The target was the very-short-patch-repair endonuclease from the Terrabacteria group.

Target sequence: MRLILVQAGLPEPELNWTLRTGTGAFVARLDMAWPPHRVAIEYDGRQHADPDQFRRDADRWRAISAEGWTLVRVLAHHLETPHHGIVTPVRRALDQARIR

Starting minibinder sequence: SAEEIEEIIEYLKEHLEYLIDFYKEVKRAYDNGDNELFVVPRANGEEVVATPEQLLEILTKAMDNTIDEIEMFSEMLEELQ

Computed backbone of the complex, before any changes:
Amino acid sequence: MRLILVQAGLPEPELNWTLRTGTGAFVARLDMAWPPHRVAIEYDGRQHADPDQFRRDADRWRAISAEGWTLVRVLAHHLETPHHGIVTPVRRALDQARIR
Amino acid sequence: SAEEIEEIIEYLKEHLEYLIDFYKEVKRAYDNGDNELFVVPRANGEEVVATPEQLLEILTKAMDNTIDEIEMFSEMLEELQ
Repeated sequence: MRLILVQAGLPEPELNWTLRTGTGAFVARLDMAWPPHRVAIEYDGRQHADPDQFRRDADRWRAISAEGWTLVRVLAHHLETPHHGIVTPVRRALDQARIR
Repeated sequence: SAEEIEEIIEYLKEHLEYLIDFYKEVKRAYDNGDNELFVVPRANGEEVVATPEQLLEILTKAMDNTIDEIEMFSEMLEELQ
């Protein structure tokens, strides 16, 4: 991720950067950040439902947003299932065969 | 095999639960005006940058497709039994 962003001409990010409030209170540690622009990137590797983890993540992301930051969340997996690539083409072919 | 189809259905149901919970999270972010962007990998290998509003649309389609797949595999399982 970092090398690709730098090769695209983006500024060098800060790694493992600590976000604090204006009074110094801890908000979050950000894996990759551009503090002057208030932008951060995080990978979201979650694949299975866990309501407590979703709530904790949402609270964290809200706190980051409250400090005027934009969080870019990179999803690690397709929201489409692996079988989507098989089922959809087959379904389309069957539908076309029925029309004839 | 029936066992393979059962495993696929179980995976799809877990995936649907994830999609529903993620939809609720993104809806909350949209309603509150949170500053979030999402990089969404697609099945064709491309990545799409989405706002919360755009991601809600993607999630809706993904949930509908997952439901259709569960129904299809459930019918296949019944034919094997």

All structures and binding changes reported here were predicted by a computational model, and none was measured.

## Variant 1: D34Y

The substitution D34Y decreased predicted affinity. The binder's D34 lay in the loop leading into its first strand and rested against target S65, whereas the tyrosine variant could not be placed on the target with confidence. A bulky aromatic ring may have been hard to accommodate in this loop, and the starting design remained the parent sequence.

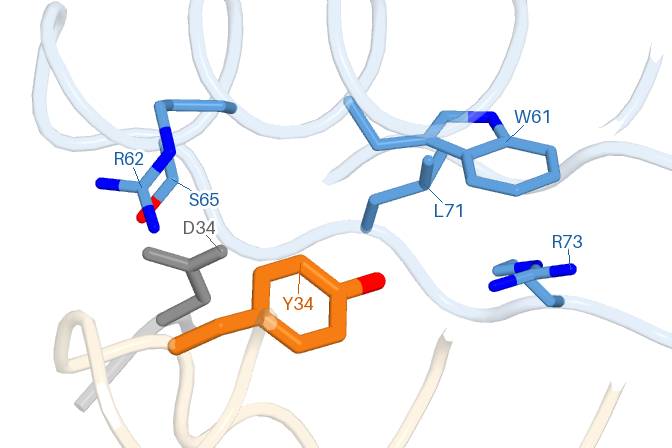
D34Y laid onto the earlier design's pose near target W61, R62 and S65, with the old side chain in gray, the new one in orange and target residues in blue. Dashes in these pictures mark polar contacts in a single prediction; the text counts only contacts that most of the models share.

## Variant 2: D21L

With D21L, the binder outperformed the parent sequence in silico. The aspartate, in the first helix, had touched only target F54, while leucine reached A49 and P51 as well. All three are nonpolar, so a hydrocarbon side chain probably suited them better than a carboxylate, which is costly to remove from water. This variant became the parent sequence.

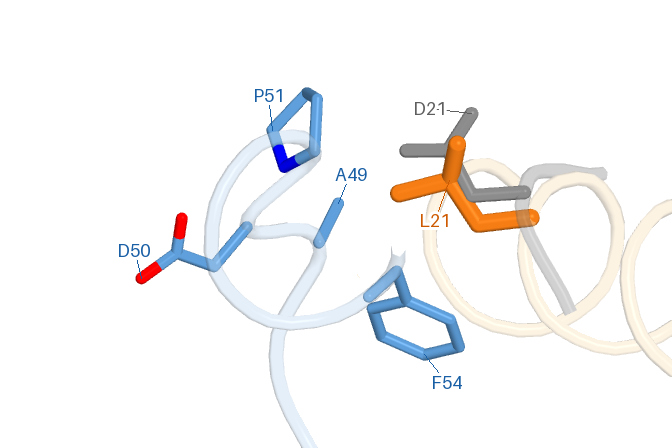
D21L beside target A49, P51 and F54.

## Variant 3: L21Y, A43L and M72V

Together, L21Y, A43L and M72V increased predicted affinity. The binder's Y21 covered the same target residues as leucine had, A49, P51 and F54. Its L43, in the loop after the first strand, set a larger side chain against target H78 and E80, and its V72, in the second helix, kept the contact with target V87 while adding R91. Closer nonpolar packing at any of these sites could have contributed, and all three substitutions were carried forward.

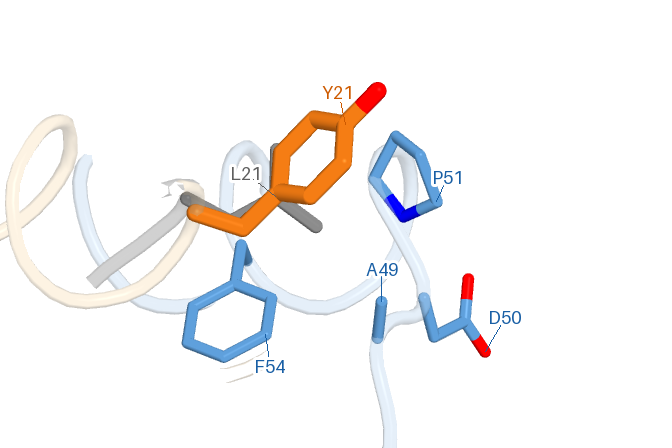
L21Y with target A49, P51 and F54.

## Variant 4: Y18K, D34E and L55M

The combination of Y18K, D34E and L55M had a strongly negative predicted effect and gave no reliable bound arrangement. In the parent sequence, Y18 of the first helix had lain against target R46, Q47, H48, F54 and L79. Binder D34 had met target R62 and S65, and binder L55 had only grazed target L79. Exchanging a well-surrounded ring for a positive charge near an arginine was a plausible cause, although the substitutions were not separated. None was kept.

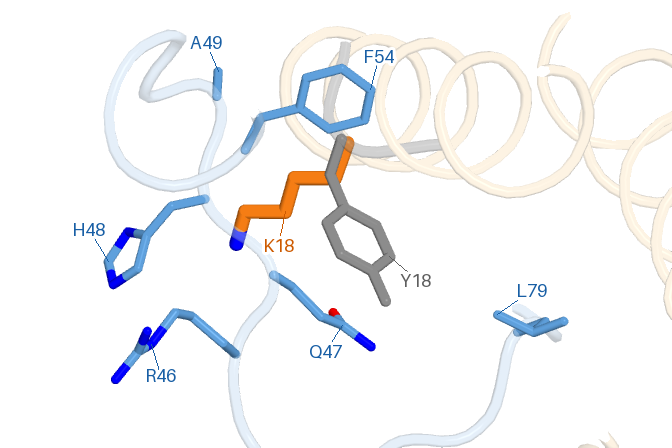
Y18K among target R46, H48, F54 and L79.

## Variant 5: V49F

V49F underperformed in silico and was discarded. Neither valine nor phenylalanine at this position in the binder's second strand made lasting contact with the target. Elsewhere, binder Y18 gained a hydrogen bond to target H77, and binder R28 approached the similarly charged target R62. These shifts did not clearly explain the decrease.

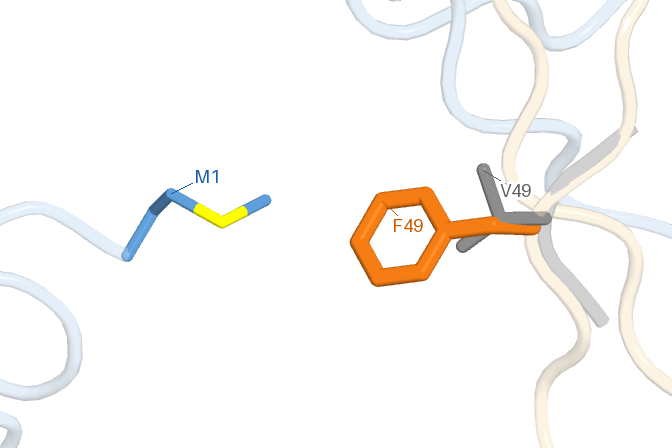
V49F with target M1.

## Variant 6: N35L

Predicted affinity fell with N35L. Leucine preserved this binder loop's backbone hydrogen bonds to target S65 and L71, and extended its contacts from target T70 to G68 and W69. However, binder Y18 lost target R46 and L79, and binder F22 lost target F54. The local gain may have come at the cost of the first helix's fit, and asparagine was retained.

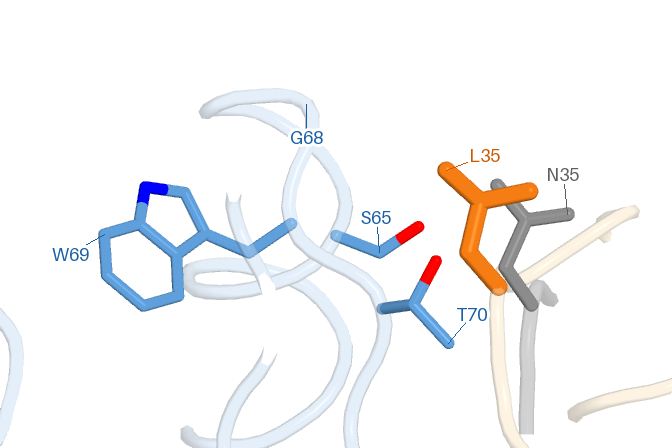
N35L near target S65, G68, W69 and T70.

## Variant 7: E25Q

The predicted effect of E25Q was negative. The glutamate, in the binder's first helix, had formed salt bridges with target R46 and R73, despite lying near the acidic D44 and D57. Glutamine still rested on target F54 and W61 and made a hydrogen bond to R73, but could form neither salt bridge. Attraction to the arginines apparently outweighed repulsion from the aspartates, and the parent sequence kept E25.

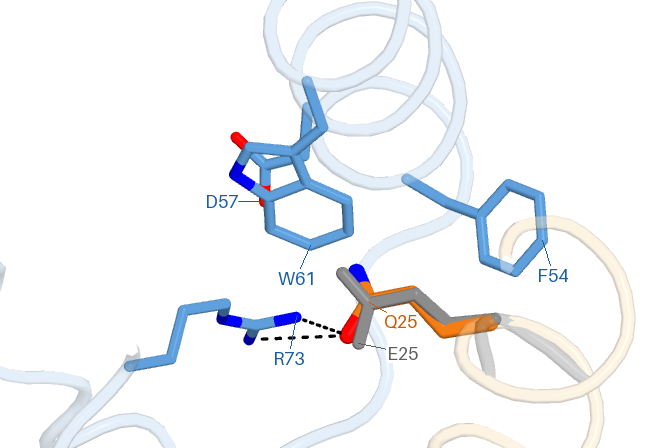
E25Q with target F54, D57, W61 and R73, the old binder laid onto the new pose.

## Variant 8: E25K, L37P and E47K

A variant carrying E25K, L37P and E47K underperformed by a wide margin in silico and was dropped. No dependable complex was obtained. Binder K25 put a positive charge where glutamate had paired with target R46 and R73. Binder L37 had joined the first strand to target L71 and R73 through backbone hydrogen bonds, and proline lacks the amide hydrogen that such pairing uses. Either change could have been damaging, whereas binder E47 had made no persistent target contact.

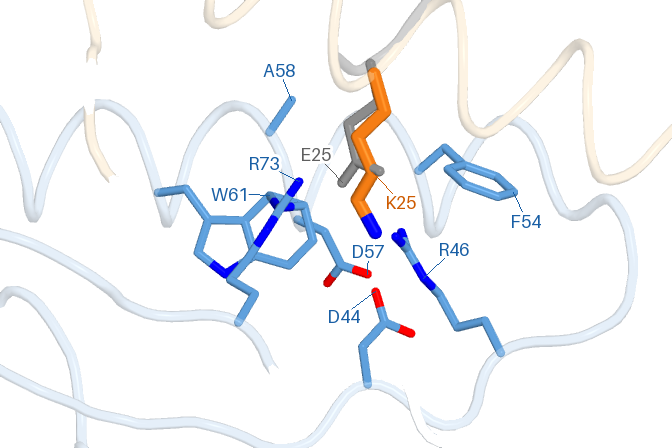
E25K laid onto the earlier design's pose, near target D44, R46, D57 and R73.

## Variant 9: E47L

E47L left predicted affinity essentially unchanged. This position in the binder's second strand stayed out of regular contact with the target whether it held an acidic or a nonpolar side chain, which probably explained the tolerance. The substitution was not adopted.

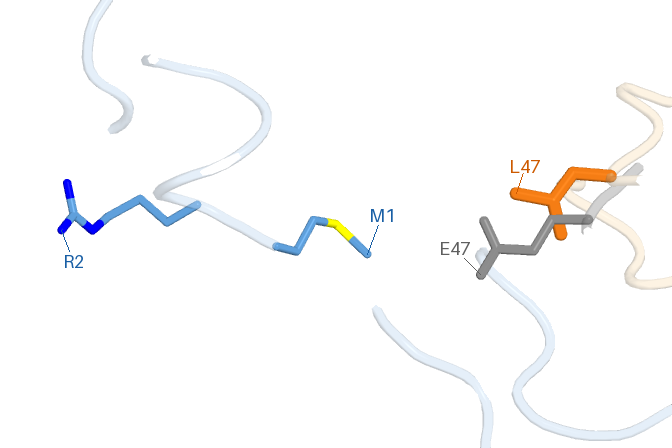
E47L with target M1 and R2.

## Variant 10: E71K

The predicted effect of E71K was neutral. Reversing this charge in the binder's second helix removed a salt bridge to target R91, and another, between binder E79 and target R98, also disappeared. Such pairs may have added little because water competes for exposed charges. The parent sequence stayed the same.

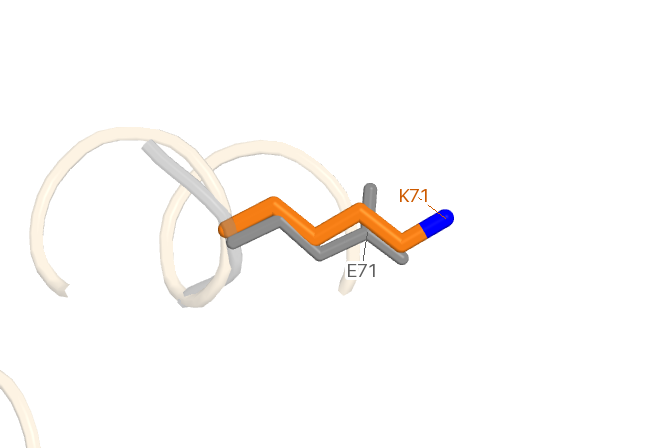
E71K with the old binder laid onto the new pose and no target residue close enough to be drawn.

## Variant 11: V26S

Predicted affinity decreased sharply with V26S. Neither residue at this position in the first helix consistently touched the target, yet binder Y18 moved from target R46 and H48 to H77, and binder L12 lost target T81. The valine may have supported the binder's own core, with the smaller, polar serine allowing the helix to shift. V26 was retained.

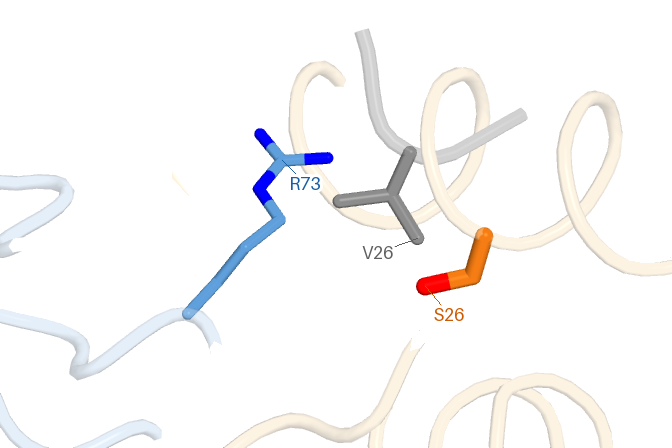
V26S near target R73.

## Variant 12: F22Q

F22Q greatly underperformed the parent sequence in silico. From the binder's first helix, phenylalanine had sat against a hydrophobic cluster of target F54, L75 and L79. Glutamine exchanged those contacts for a hydrogen bond to target D44, and nearby binder Y18 lost target R46, H48 and F54. The polar bond appeared to be a poor replacement for the buried ring, so F22 was kept.

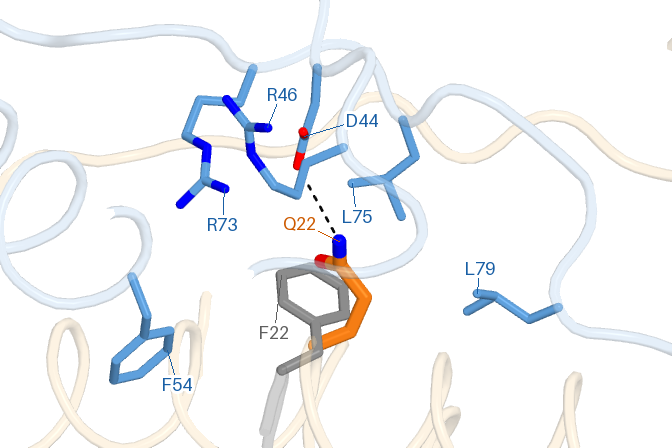
F22Q among target D44, F54, L75 and L79.

## Variant 13: Y11E

Y11E made no appreciable difference to predicted affinity and was not carried forward. The tyrosine, early in the binder's first helix, had only brushed target T81 and P82, and glutamate made no sustained contact. This ring seemed to contribute little from the edge of the interface.

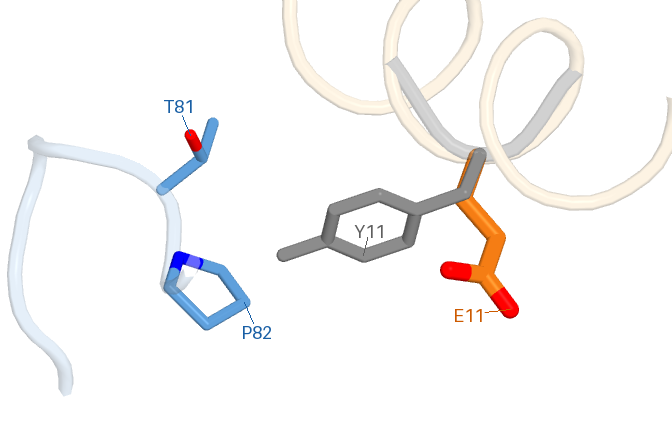
Y11E beside target T81 and P82.

## Variant 14: R28E

The R28E variant performed on a par with the parent sequence in silico. Arginine, in the binder's first helix, had made marginal contact with target R55, A58 and D59, and glutamate was similarly loose against target A58 and R62. Neither charge appeared to engage this mixed surface closely enough to matter, and R28 remained.

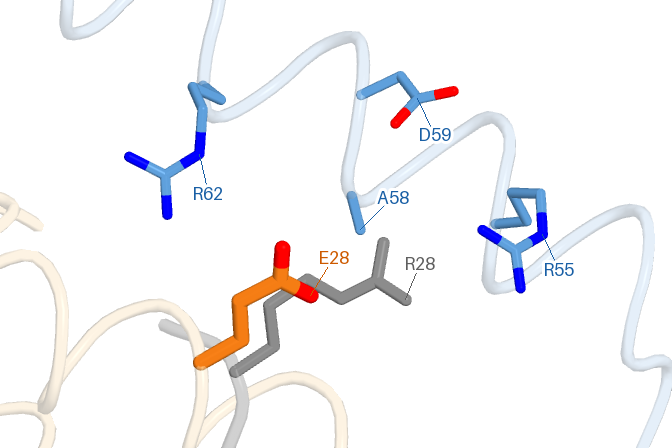
R28E near target R55, A58, D59 and R62.

## Variant 15: V49I

Predicted affinity held steady with V49I, and the parent sequence was unchanged. Like valine, isoleucine made no regular target contact from the second strand. The contrast with V49F suggested that the binder accommodated a similar branched side chain here more readily than an aromatic ring.

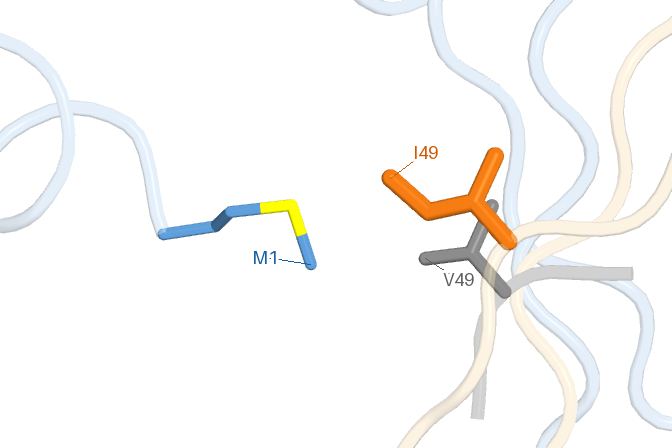
V49I with target M1.

## Variant 16: P41V, L43F and F73V

Introducing P41V, L43F and F73V together produced a large decrease in predicted affinity and left the binder's placement uncertain. Binder P41, in the first strand, had contacted target L75 and H78, while binder L43 had lain against target H78 and E80. Binder F73, in the second helix, had covered target V87. Losing the proline's rigidity or the bulk of F73 could have loosened the interface, but this variant alone could not identify the cause. All three were discarded.

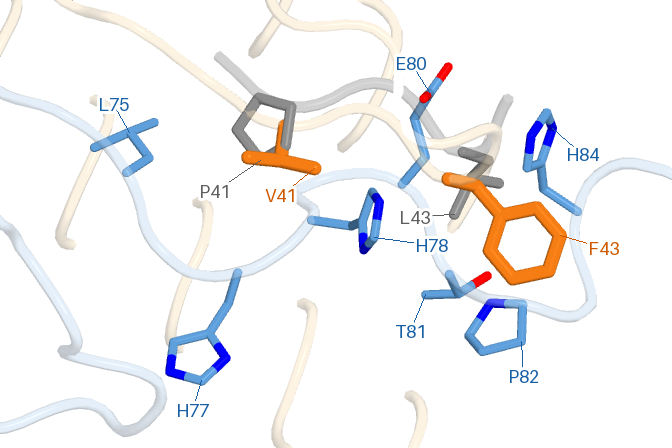
L43F and P41V laid onto the earlier design's pose, near target L75, H78 and E80.

## Variant 17: E36I

E36I strongly increased predicted affinity. The glutamate, in the binder's first strand, had made only glancing contact with target W61, L71 and R73, whereas isoleucine settled against all three. Binder A29 and F38 also gained contact with target W61, although binder E25 lost its salt bridge to target R73. Isoleucine favors strand geometry and probably helped to enclose the tryptophan in a nonpolar cluster. This variant became the parent sequence.

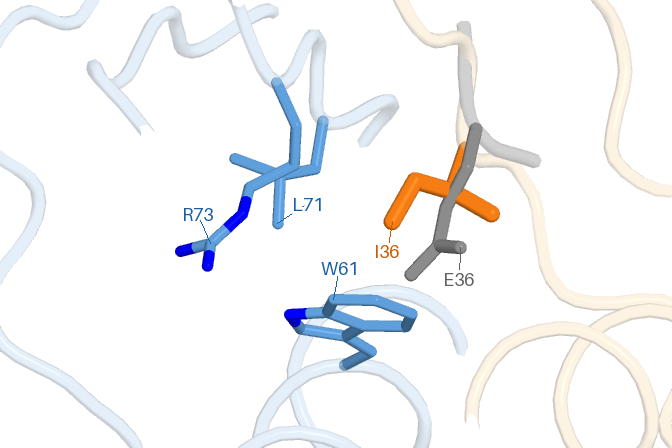
E36I against target W61, L71 and R73.

## Variant 18: L43F

On its own, L43F had a negligible predicted effect and was not adopted. Phenylalanine kept this binder loop's contacts with target H78 and E80 and also reached T81 and P82, so a wider footprint brought no evident benefit. This tolerance suggested that P41V or F73V had mattered more in variant 16, although the parent sequence had since changed.

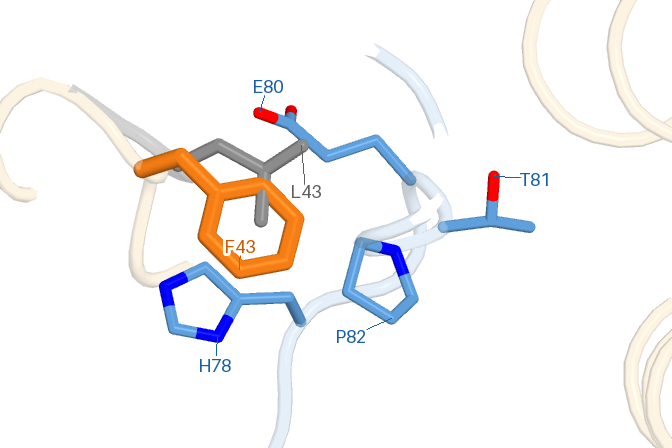
L43F with target H78, E80, T81 and P82.

## Variant 19: R42L

R42L matched the parent sequence in silico and was not kept. Leucine, at the end of the binder's first strand, preserved the backbone hydrogen bond to target H78 but gave up the salt bridge to target E80. Binder L43 also lost its backbone bond to target E80, while binder N65 gained a hydrogen bond to it. The salt bridge thus appeared dispensable, perhaps through this compensation.

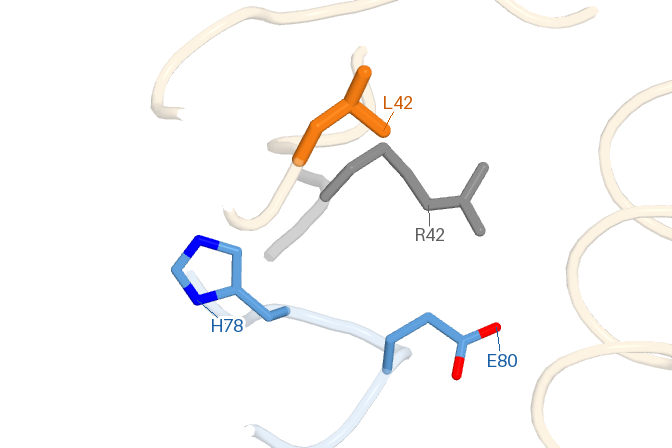
R42L beside target H78 and E80.

## The resulting design and the target's preferences

The best design was variant 17, which carried D21Y, E36I, A43L and M72V. Its interface was modelled with confidence, and its predicted affinity was far higher than that of the starting design.

Final sequence: SAEEIEEIIEYLKEHLEYLIYFYKEVKRAYDNGDNILFVVPRLNGEEVVATPEQLLEILTKAMDNTIDEIEVFSEMLEELQ

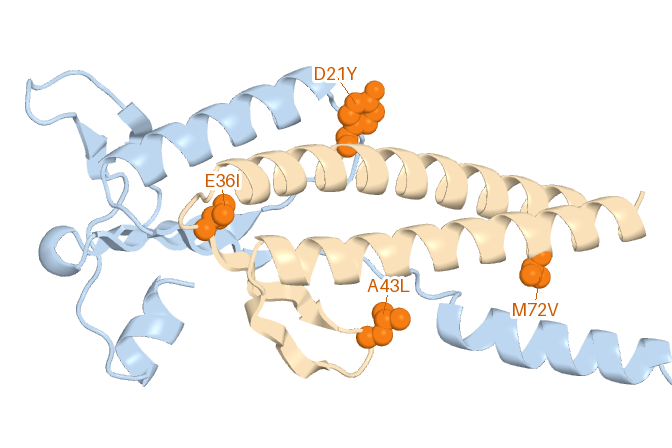
The whole final complex, with the target in pale blue, the binder in pale orange and side chains that differ from the start as orange spheres.

The predictions favored a binder that paired a strand with the target and covered the neighboring hydrophobic surface with a helix. The backbone of binder residues 35, 37 and 39 bonded to target L71, R73 and L75, and a branched nonpolar side chain at binder position 36, against target W61, gave a large predicted gain. In the first helix, the preferred arrangement placed F22 against target F54, L75 and L79, leucine or tyrosine at position 21 over target A49, P51 and F54, and an acidic residue at position 25 near target R46. Binder Y18 lay beside target R46, H48 and F54, and binder V72 and F73 covered target V87, though these residues were changed only in combinations.

The predictions disfavored a polar residue at binder position 22, loss of the negative charge at 25, tyrosine at 34 and leucine at 35. Proline within the paired strand was also suspect, though never tested alone. Even without direct target contact, serine at binder position 26 and phenylalanine at 49 lowered predicted affinity. The single substitutions at binder positions 11, 28, 42, 43, 47 and 71 were tolerated, suggesting that peripheral charges and extra bulk at the rim mattered less than well-fitted nonpolar side chains around target F54 and W61.